# Reading an antibody interface on a PadR family regulator

The antibody Fv studied here covers a patch of helix, strand and loop on a PadR family transcriptional regulator from Alphaproteobacteria. This surface mixes aromatic rings, a methionine and a proline-containing loop with several charged side chains.

Target: MLRNRKLSNPSRIILAAMLGRRSEWPHGYELSKATGVGFGTLYPLLMRLEERGFLEARWLESSDGGRPPRHAYRLTNAGVELARVNPPDETRRPASNAIGMTS

Starting design: VH: QVQLVQSGAEVKKPGSSVKVSCKASGGIFREYVFSWVRQAPGQGLEWMGGIIPIEGTANYAQKFQGRVTITADESTSTAYMELSSLRSEDTAVYYCARHPLSSPIGRLLPVWGQGTMVTVSS VL: QSVLTQPPSVSGAPGQRVTISCTGGNSNIGSKKYVHWYQQLPGAAPKLLIYGNNNRPSGVPDRFSGSQSGTSASLAITGLQADDEADYYCQSYDIDLDASFFGGGTQLTVL

The two are predicted to dock like this:
Amino acid sequence: MLRNRKLSNPSRIILAAMLGRRSEWPHGYELSKATGVGFGTLYPLLMRLEERGFLEARWLESSDGGRPPRHAYRLTNAGVELARVNPPDETRRPASNAIGMTS
Amino acid sequence: QVQLVQSGAEVKKPGSSVKVSCKASGGIFREYVFSWVRQAPGQGLEWMGGIIPIEGTANYAQKFQGRVTITADESTSTAYMELSSLRSEDTAVYYCARHPLSSPIGRLLPVWGQGTMVTVSS
Amino acid sequence: QSVLTQPPSVSGAPGQRVTISCTGGNSNIGSKKYVHWYQQLPGAAPKLLIYGNNNRPSGVPDRFSGSQSGTSASLAITGLQADDEADYYCQSYDIDLDASFFGGGTQLTVL
Repeated sequence: MLRNRKLSNPSRIILAAMLGRRSEWPHGYELSKATGVGFGTLYPLLMRLEERGFLEARWLESSDGGRPPRHAYRLTNAGVELARVNPPDETRRPASNAIGMTS
Repeated sequence: QVQLVQSGAEVKKPGSSVKVSCKASGGIFREYVFSWVRQAPGQGLEWMGGIIPIEGTANYAQKFQGRVTITADESTSTAYMELSSLRSEDTAVYYCARHPLSSPIGRLLPVWGQGTMVTVSS
Repeated sequence: QSVLTQPPSVSGAPGQRVTISCTGGNSNIGSKKYVHWYQQLPGAAPKLLIYGNNNRPSGVPDRFSGSQSGTSASLAITGLQADDEADYYCQSYDIDLDASFFGGGTQLTVL
């Protein structure tokens, strides 16, 4: 519990969205659309969360073949804990655009 | 099927600029990321930069910062790479590559154009 | 700038197994970093061969495989065929530089 840094609000928004979708494997495009976080912010964030053990990732192929693979993400148990203790700031996102946000 | 068709070969003089086009078919243009990679004769692949068209954001390899401009035109489904202040060492095949926004920018290059030969000579 | 080191060339006879190494550091190949492999046949554009260290795209034979351990990745080709004669490139992404990097390439000769 001795952290000297707070997670950025985009991090908190993404974690909250993923907490609401624990049974799914969203890819970055889905997360960007659900949260409004832009791709230039989103992908470094996802990579850092995965590197730190808060996300797991899978490369998923299209069922139709010929389509490029997708990089999909899911919270680890540690990621669930991180999300629960770091909720997003309510003034940064409209509730209608956030999946898994609590009010 | 997704296809990337690039503009034709060019012969340029030192000090000039070249602008290579990459016309995409298949899928919705705004849902993709484009990268540019070059290959000098007998040499390896070199990533130059890329663009996220939906945001208008481009990023460049440090080596090309200041000389390369990457743009996209959704109305024509075309990405562009412009390299200025050409030198003989810029003689290379220039490739565009595309991947969906569901994959990280510049990290996976599953779909490639046919390449554009640019020759810089006096 | 990140460096990915590949041997300049490897060779093998038809039917044999060869491996091509790709060596970097924690910023590009270490834990939770992904390495992709491309095959470039003479006169052709590169083609994705292996992605995410060890996954094969549809249409790539299972005699091509990838692996990663520590700061190194490896491409293995079993049952070598004459048509495997090509250049092979590894690729990774450096999050700190926000840039992609290729290895120097490996020319595979099939004797």

All structures and effects come from computed models and comparisons of their interfaces, with nothing measured. Numbering is sequential along each chain. Binder residues are marked VH or VL, and unmarked residues are the target's. Each design mutates the parent sequence, the best so far, and its mutations are carried forward only if it improves on that parent.

## Design 1: VH S102M + VL I95D

VH Ser102 touches His27 and Arg70 and shares a backbone hydrogen bond with His71. VL Ile95 rests against Pro44, Met47 and Arg48. Would I regret ordering these mutations?

Prediction: Probably, as modelled binding gets much worse. No reliable pose emerges. Methionine may crowd a tight site, while aspartate removes a hydrophobic contact.

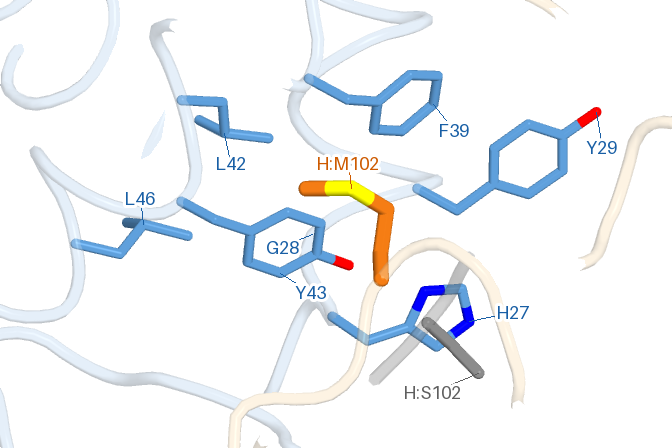
VH S102M overlaid on the parent's pose near His27, Tyr29 and Tyr43, with the old side chain gray, the new one orange and target residues blue. Each close-up shows one of several predicted models, with close polar atoms joined by dashes; a bond that most other predictions lack is treated as absent in the text.

## Design 2: VH L101D + VL Y34R

VH Leu101 lies against Tyr29 and Phe39. VL Tyr34 hydrogen-bonds to Glu50 and touches Trp59 and His71. Is this variant worse at binding than the parent sequence?

Prediction: Yes, far worse, and the model cannot place it confidently. Charged groups probably suit these aromatic surroundings poorly.

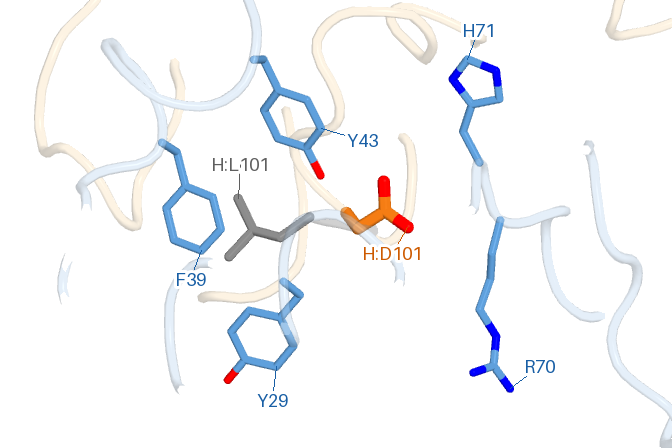
VH L101D overlaid on the parent's pose beside Tyr29, Phe39 and Tyr43.

## Design 3: VH P100G + VH P104K

VH Pro100 meets Pro68, and VH Pro104 meets Tyr43 and His71. Do these mutations leave binding unchanged?

Prediction: No, computed binding drops sharply, leaving no dependable pose. Removing both prolines may loosen CDR-H3, the central binding loop.

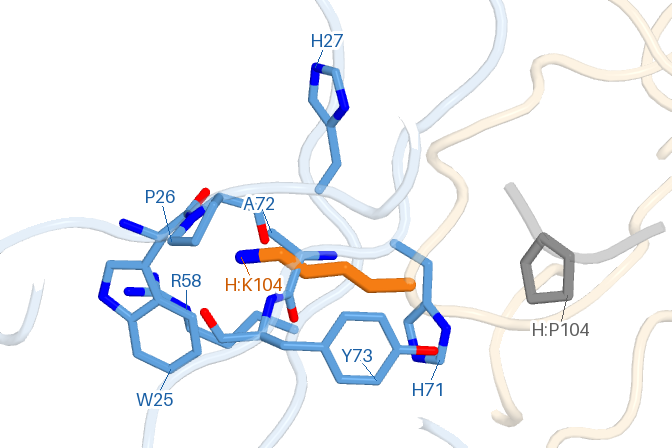
VH P104K overlaid on the parent's pose near His27, His71 and Tyr73.

## Design 4: VH S103T + VH R107Y

VH Ser103 hydrogen-bonds to Tyr43 through its backbone and also bonds to the backbone of Pro69. VH Arg107 touches Met47. Is binding lost with this pair?

Prediction: No, a large gain is expected, and this becomes the parent sequence. VH Thr103 keeps the Tyr43 bond and trades the Pro69 bond for contact with His71. VH Tyr107 spans Met47, Trp59 and His71. An aromatic ring plausibly fills this patch better, though threonine may also contribute.

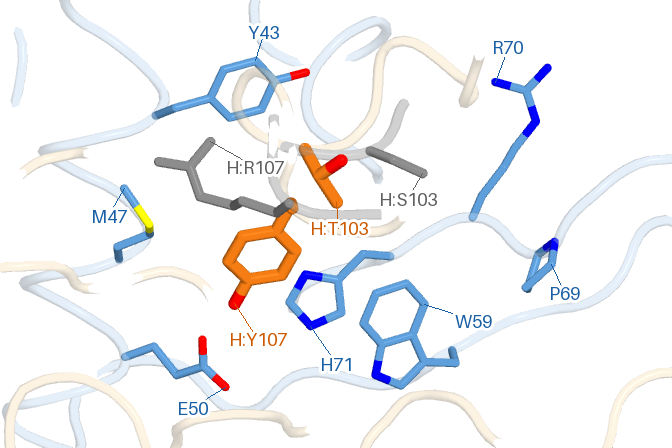
VH S103T + VH R107Y with Tyr43, Met47, Trp59 and His71.

## Design 5: VH I54Y + VH L101F

VH Ile54 touches Phe39. VH Leu101 nestles among Tyr29, Phe39 and Tyr43. Would this design bind any differently from the parent sequence?

Prediction: Yes, more weakly in the model. VH Tyr54 contacts Tyr29 instead of Phe39, VH Phe101 loses contact with Tyr43, and the neighboring loop residues lose their backbone bonds to Tyr43. The larger rings may push the loop out of position.

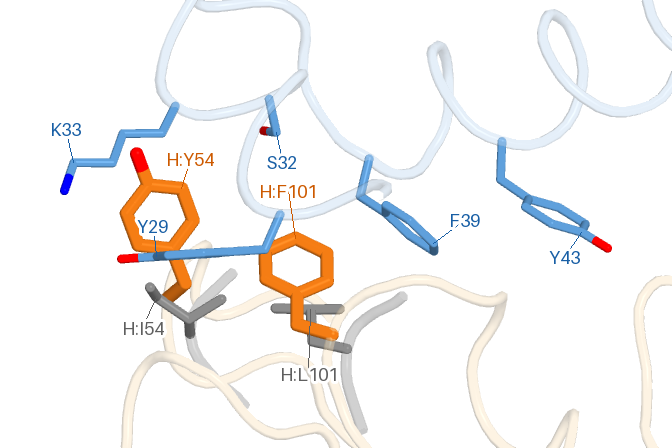
VH I54Y + VH L101F near Tyr29, Phe39 and Tyr43.

## Design 6: VH F34I + VH P100D

VH Phe34 has no lasting target contact, while VH Pro100 touches Pro68 and Arg70. Is this a worse binder than the parent sequence?

Prediction: No, it is expected to bind better and becomes the new parent. VH Ile34 makes no steady contact either, and VH Asp100 only grazes Arg70. However, VH His99 gains a hydrogen bond to the Pro69 backbone, and VH Ser102 settles against His71. The benefit may be indirect, through loop shape.

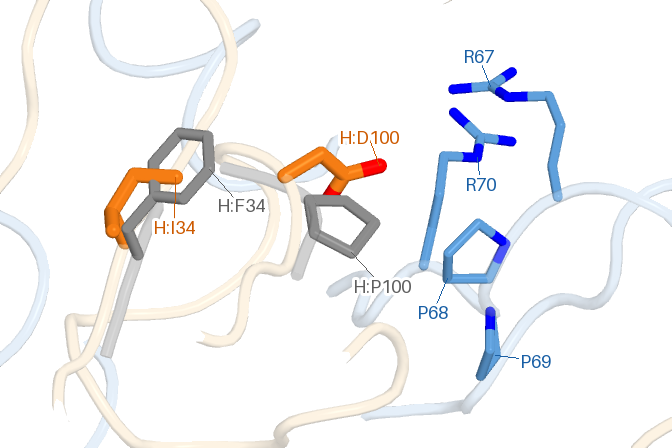
VH F34I + VH P100D, shown with Pro68, Pro69 and Arg70.

## Design 7: VH L101F + VL Y93V

VH Leu101 contacts Tyr29 and Phe39, and VL Tyr93 leans on Met47. Is this an order I would regret?

Prediction: Probably, since computed binding is far weaker and the pose is uncertain. Valine may be too short to reach Met47, and phenylalanine may again fit poorly.

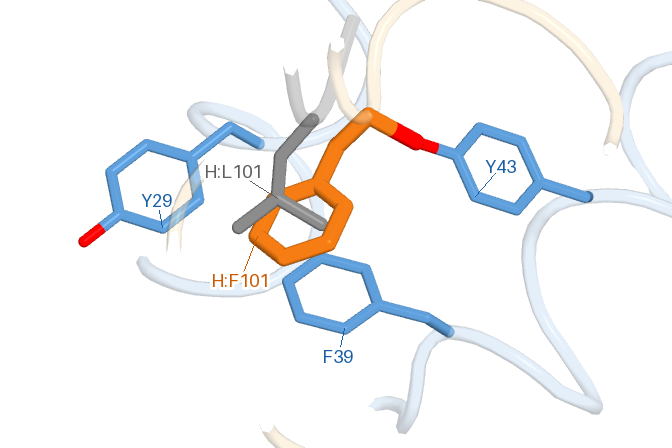
VH L101F beside Tyr29, Phe39 and Tyr43.

## Design 8: VH E31W + VH L108I

VH Glu31 touches Tyr29, and VH Leu108 touches Trp59. Does this variant bind worse than the parent sequence?

Prediction: Yes, much worse in the model, which settles on no convincing pose. Tryptophan's bulk or isoleucine's different branching could be responsible, but there are no contacts to judge by.

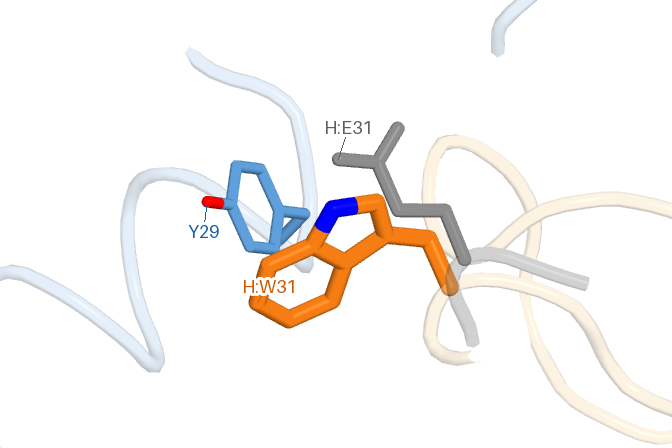
VH E31W next to Tyr29.

## Design 9: VH L101K + VL Y93F

Besides its packing, VH Leu101 makes backbone hydrogen bonds with Tyr29 and Tyr43. VL Tyr93 contacts Met47. Does binding stay the same with this pair?

Prediction: No, modelled binding goes down. VL Phe93 keeps Met47. VH Lys101 still lies along Tyr29 and Phe39 but loses the Tyr29 bond, suggesting that leucine seats the loop better.

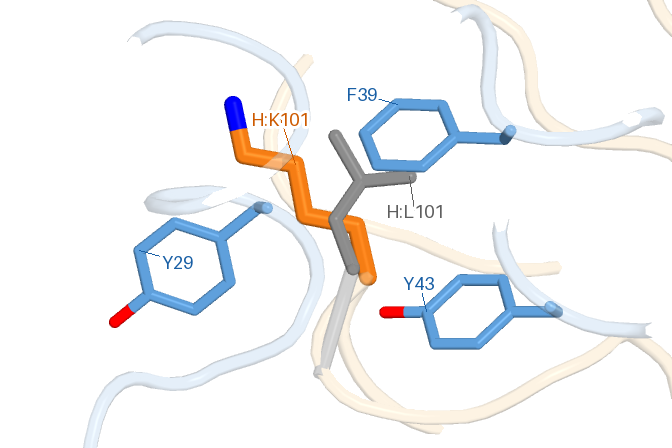
VH L101K among Tyr29, Phe39 and Tyr43.

## Design 10: VH E55M + VL H36Q

VH Glu55 touches Phe39 and hydrogen-bonds to its backbone. VL His36 rests on Trp59. Is binding lost here?

Prediction: Yes, a steep decline is expected. VH Met55 still touches Phe39 but cannot supply the carboxylate's hydrogen bond, and VL Gln36 lets go of Trp59. Either loss could matter.

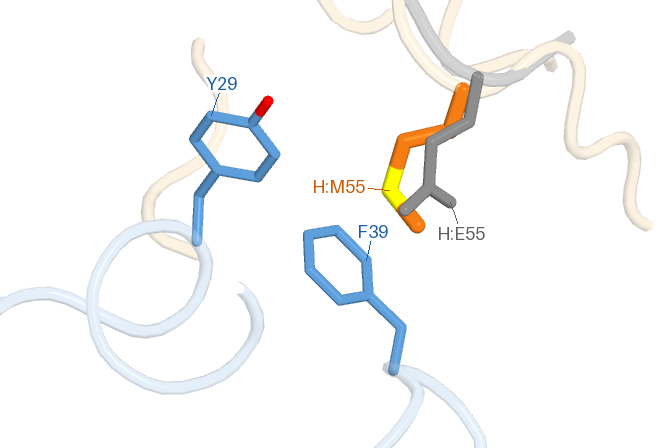
VH E55M near Tyr29 and Phe39, with the parent binder overlaid on the new pose.

## Design 11: VH T103F + VL Y51N

VH Thr103 bonds to Tyr43 through its backbone and touches Trp59. Framework residue VL Tyr51 covers Trp59 and Pro69 and hydrogen-bonds to Glu61. Would these mutations make any difference to binding?

Prediction: Yes, it is computed to be far weaker. VH Phe103 reaches Trp59, Pro68, Pro69 and His71 but gives up the Tyr43 bond, while VL Asn51 only brushes Trp59 and Pro69. The added packing apparently cannot replace the lost anchors.

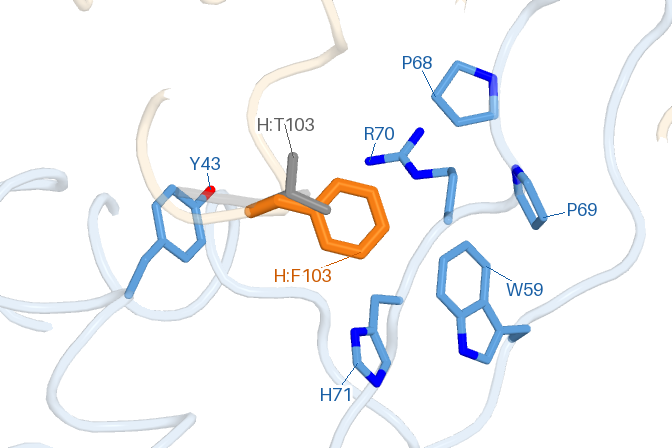
VH T103F with Tyr43, Trp59, Pro69 and His71.

## Design 12: VH P53L + VH P110A

VH Pro53 has no steady contact with the target, and VH Pro110 meets Pro68. Is the binder worse after these mutations?

Prediction: Yes, the model has it binding far worse. VH Leu53 remains out of contact and VH Ala110 keeps Pro68, so direct contacts explain little. VH His99 loses its Pro69 bond, perhaps because the loops change shape.

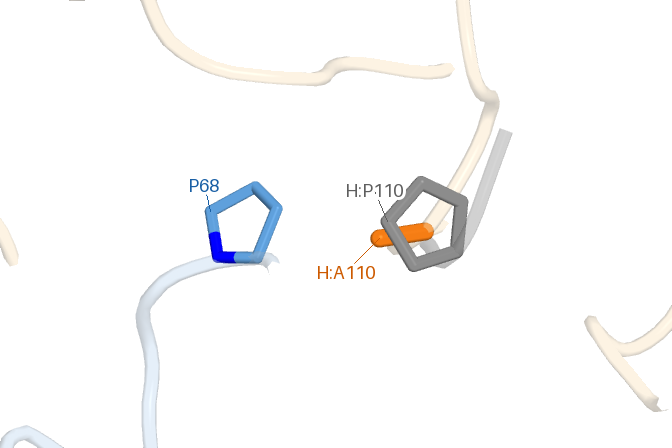
VH P110A beside Pro68.

## Design 13: VL Y51F + VL D96G

VL Tyr51 hydrogen-bonds to Glu61, and VL Asp96 forms a salt bridge with Arg48. Would ordering this pair be a cause for regret?

Prediction: Probably, with much weaker binding expected. VL Phe51 still packs on Trp59 and Pro69 but lacks the hydroxyl for Glu61, and VL Gly96 loses Arg48. These polar links likely help secure the light chain.

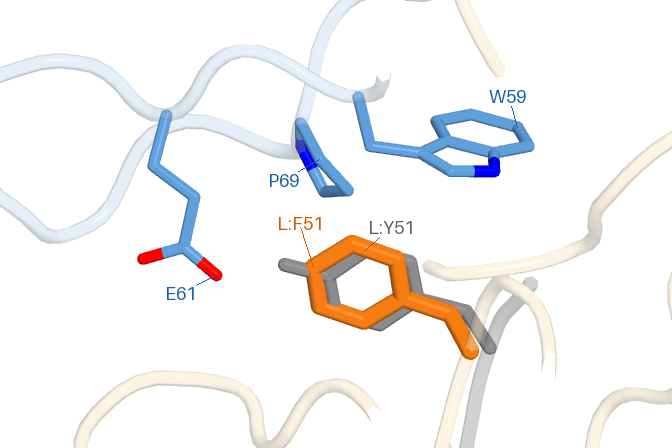
VL Y51F with Trp59, Glu61 and Pro69.

## Design 14: VH H99V + VH Y107R

VH His99 hydrogen-bonds to the Pro69 backbone. VH Tyr107 covers Met47, Trp59 and His71. Is this variant a weaker binder than the parent sequence?

Prediction: Yes, far weaker in the model. The pose shifts, and neither new residue holds a steady contact. Valine has no side-chain hydrogen-bonding group, and the restored arginine seems a poor substitute for the ring.

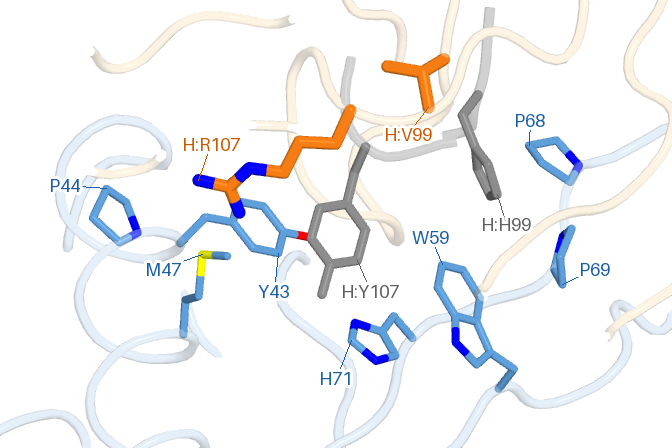
VH H99V + VH Y107R near Met47, Trp59, Pro69 and His71.

## Design 15: VH H99G + VH T103V

VH His99 bonds to Pro69, while VH Thr103 engages Tyr43 and Trp59. Do these mutations leave binding as it is?

Prediction: No, computed binding falls a long way. VH Val103 preserves threonine's contacts and adds His71, whereas VH Gly99 loses the target. That points toward the missing histidine without isolating it.

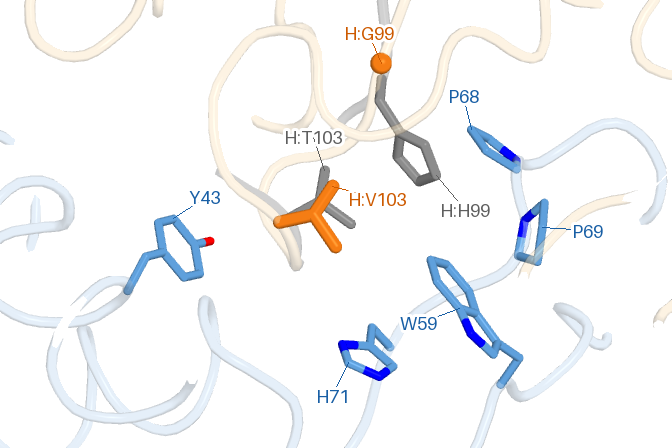
VH H99G + VH T103V with Tyr43, Trp59 and Pro69.

## Design 16: VH Y107H + VL Y34W

Both VH Tyr107 and VL Tyr34 touch Trp59 and His71. The former also contacts Met47, and the latter hydrogen-bonds to Glu50. Does this pair cost binding?

Prediction: Yes, a large decline is expected. VH His107 retains only Met47. VL Trp34 gains Ala57 and a bond to His71 but loses Glu50. Tyrosine's reach and hydroxyl may matter more than simply having a ring.

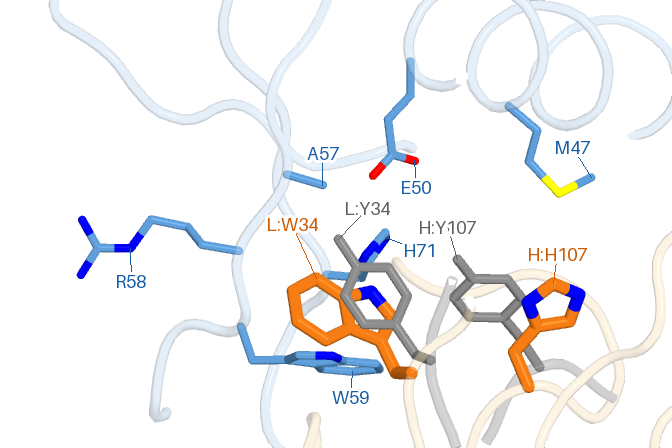
VH Y107H + VL Y34W with Met47, Glu50, Trp59 and His71.

## Design 17: VH I52W + VL I95T

VH Ile52 touches Phe39. VL Ile95 lies along Met47, Arg48 and Glu51. Would binding differ from that of the parent sequence?

Prediction: Yes, modelled binding is much weaker. VH Trp52 extends to Gly40 and Tyr43, but VL Thr95 scarcely reaches Glu51, and the salt bridge from VL Asp96 to Arg48 disappears. Isoleucine's hydrophobic bulk may hold this loop against the helix.

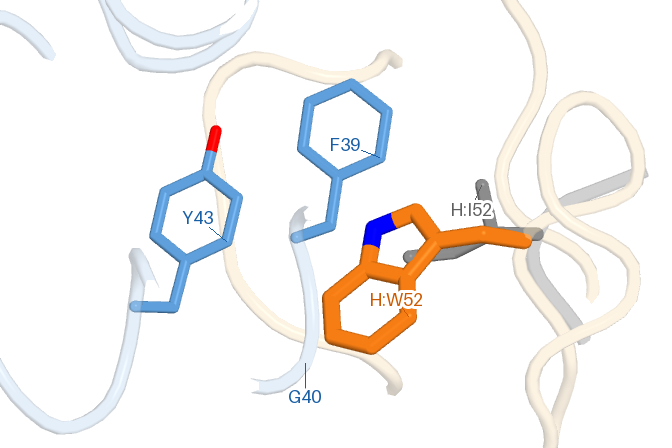
VH I52W beside Phe39, Gly40 and Tyr43.

## Design 18: VH L108Y + VL D96S

VH Leu108 rests on Trp59, and VL Asp96 pairs with Arg48. Do these mutations make a worse binder?

Prediction: Yes, far worse by computation. VH Tyr108 keeps Trp59 and bonds to the Pro69 backbone, while VH His99 loses its bond there. VL Ser96 loses Arg48. Tyrosine may merely exchange one bond for another, leaving the missing salt bridge uncompensated.

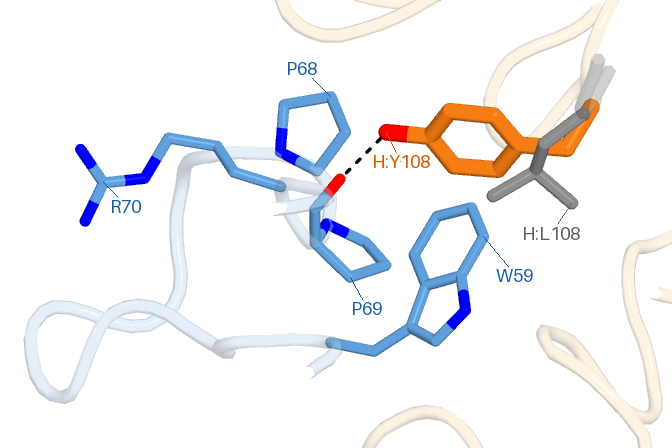
VH L108Y with Trp59, Pro68 and Pro69.

## What this target wants

Design 6 is the best overall, carrying VH F34I + P100D + S103T + R107Y. Its predicted binding is far better than the starting design's, and its modelled interface is moderately confident.

Final design: VH: QVQLVQSGAEVKKPGSSVKVSCKASGGIFREYVISWVRQAPGQGLEWMGGIIPIEGTANYAQKFQGRVTITADESTSTAYMELSSLRSEDTAVYYCARHDLSTPIGYLLPVWGQGTMVTVSS VL: QSVLTQPPSVSGAPGQRVTISCTGGNSNIGSKKYVHWYQQLPGAAPKLLIYGNNNRPSGVPDRFSGSQSGTSASLAITGLQADDEADYYCQSYDIDLDASFFGGGTQLTVL

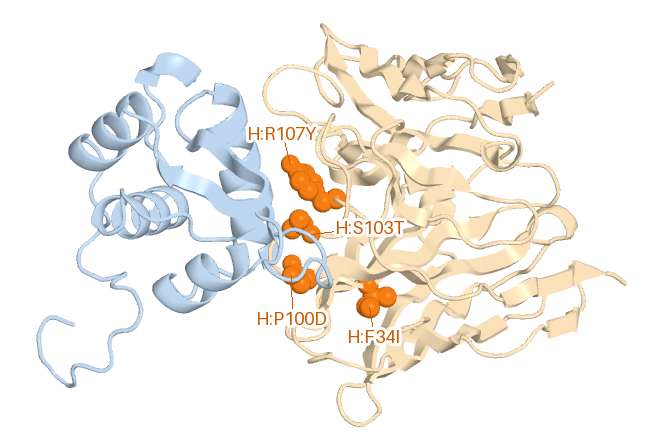
The whole final complex, with the target pale blue, the binder pale orange and side chains that differ from the start as orange spheres.

Because mutations come in pairs, preferences at single positions are inferences. The predictions favor a CDR-H3 with leucine at VH 101 against Tyr29 and Phe39, compact residues at VH 102 and 103, and tyrosine at VH 107 across Met47, Trp59 and His71. VH Leu108, VL Tyr93 and VL Ile95 supply further hydrophobic cover on Trp59 and Met47.

Around that core, the predictions favor specific polar partners: VH His99 for the Pro69 backbone, VH Glu55 for the Phe39 backbone, VL Tyr34 for Glu50, VL Tyr51 for Glu61 and VL Asp96 for Arg48.

They disfavor charge or extra bulk at VH 101, polar replacements at VL 95, and added packing that comes at the expense of these anchors. They also suggest caution with the prolines at VH 53, 104 and 110, although VH Pro100 gives way to aspartate in the best design.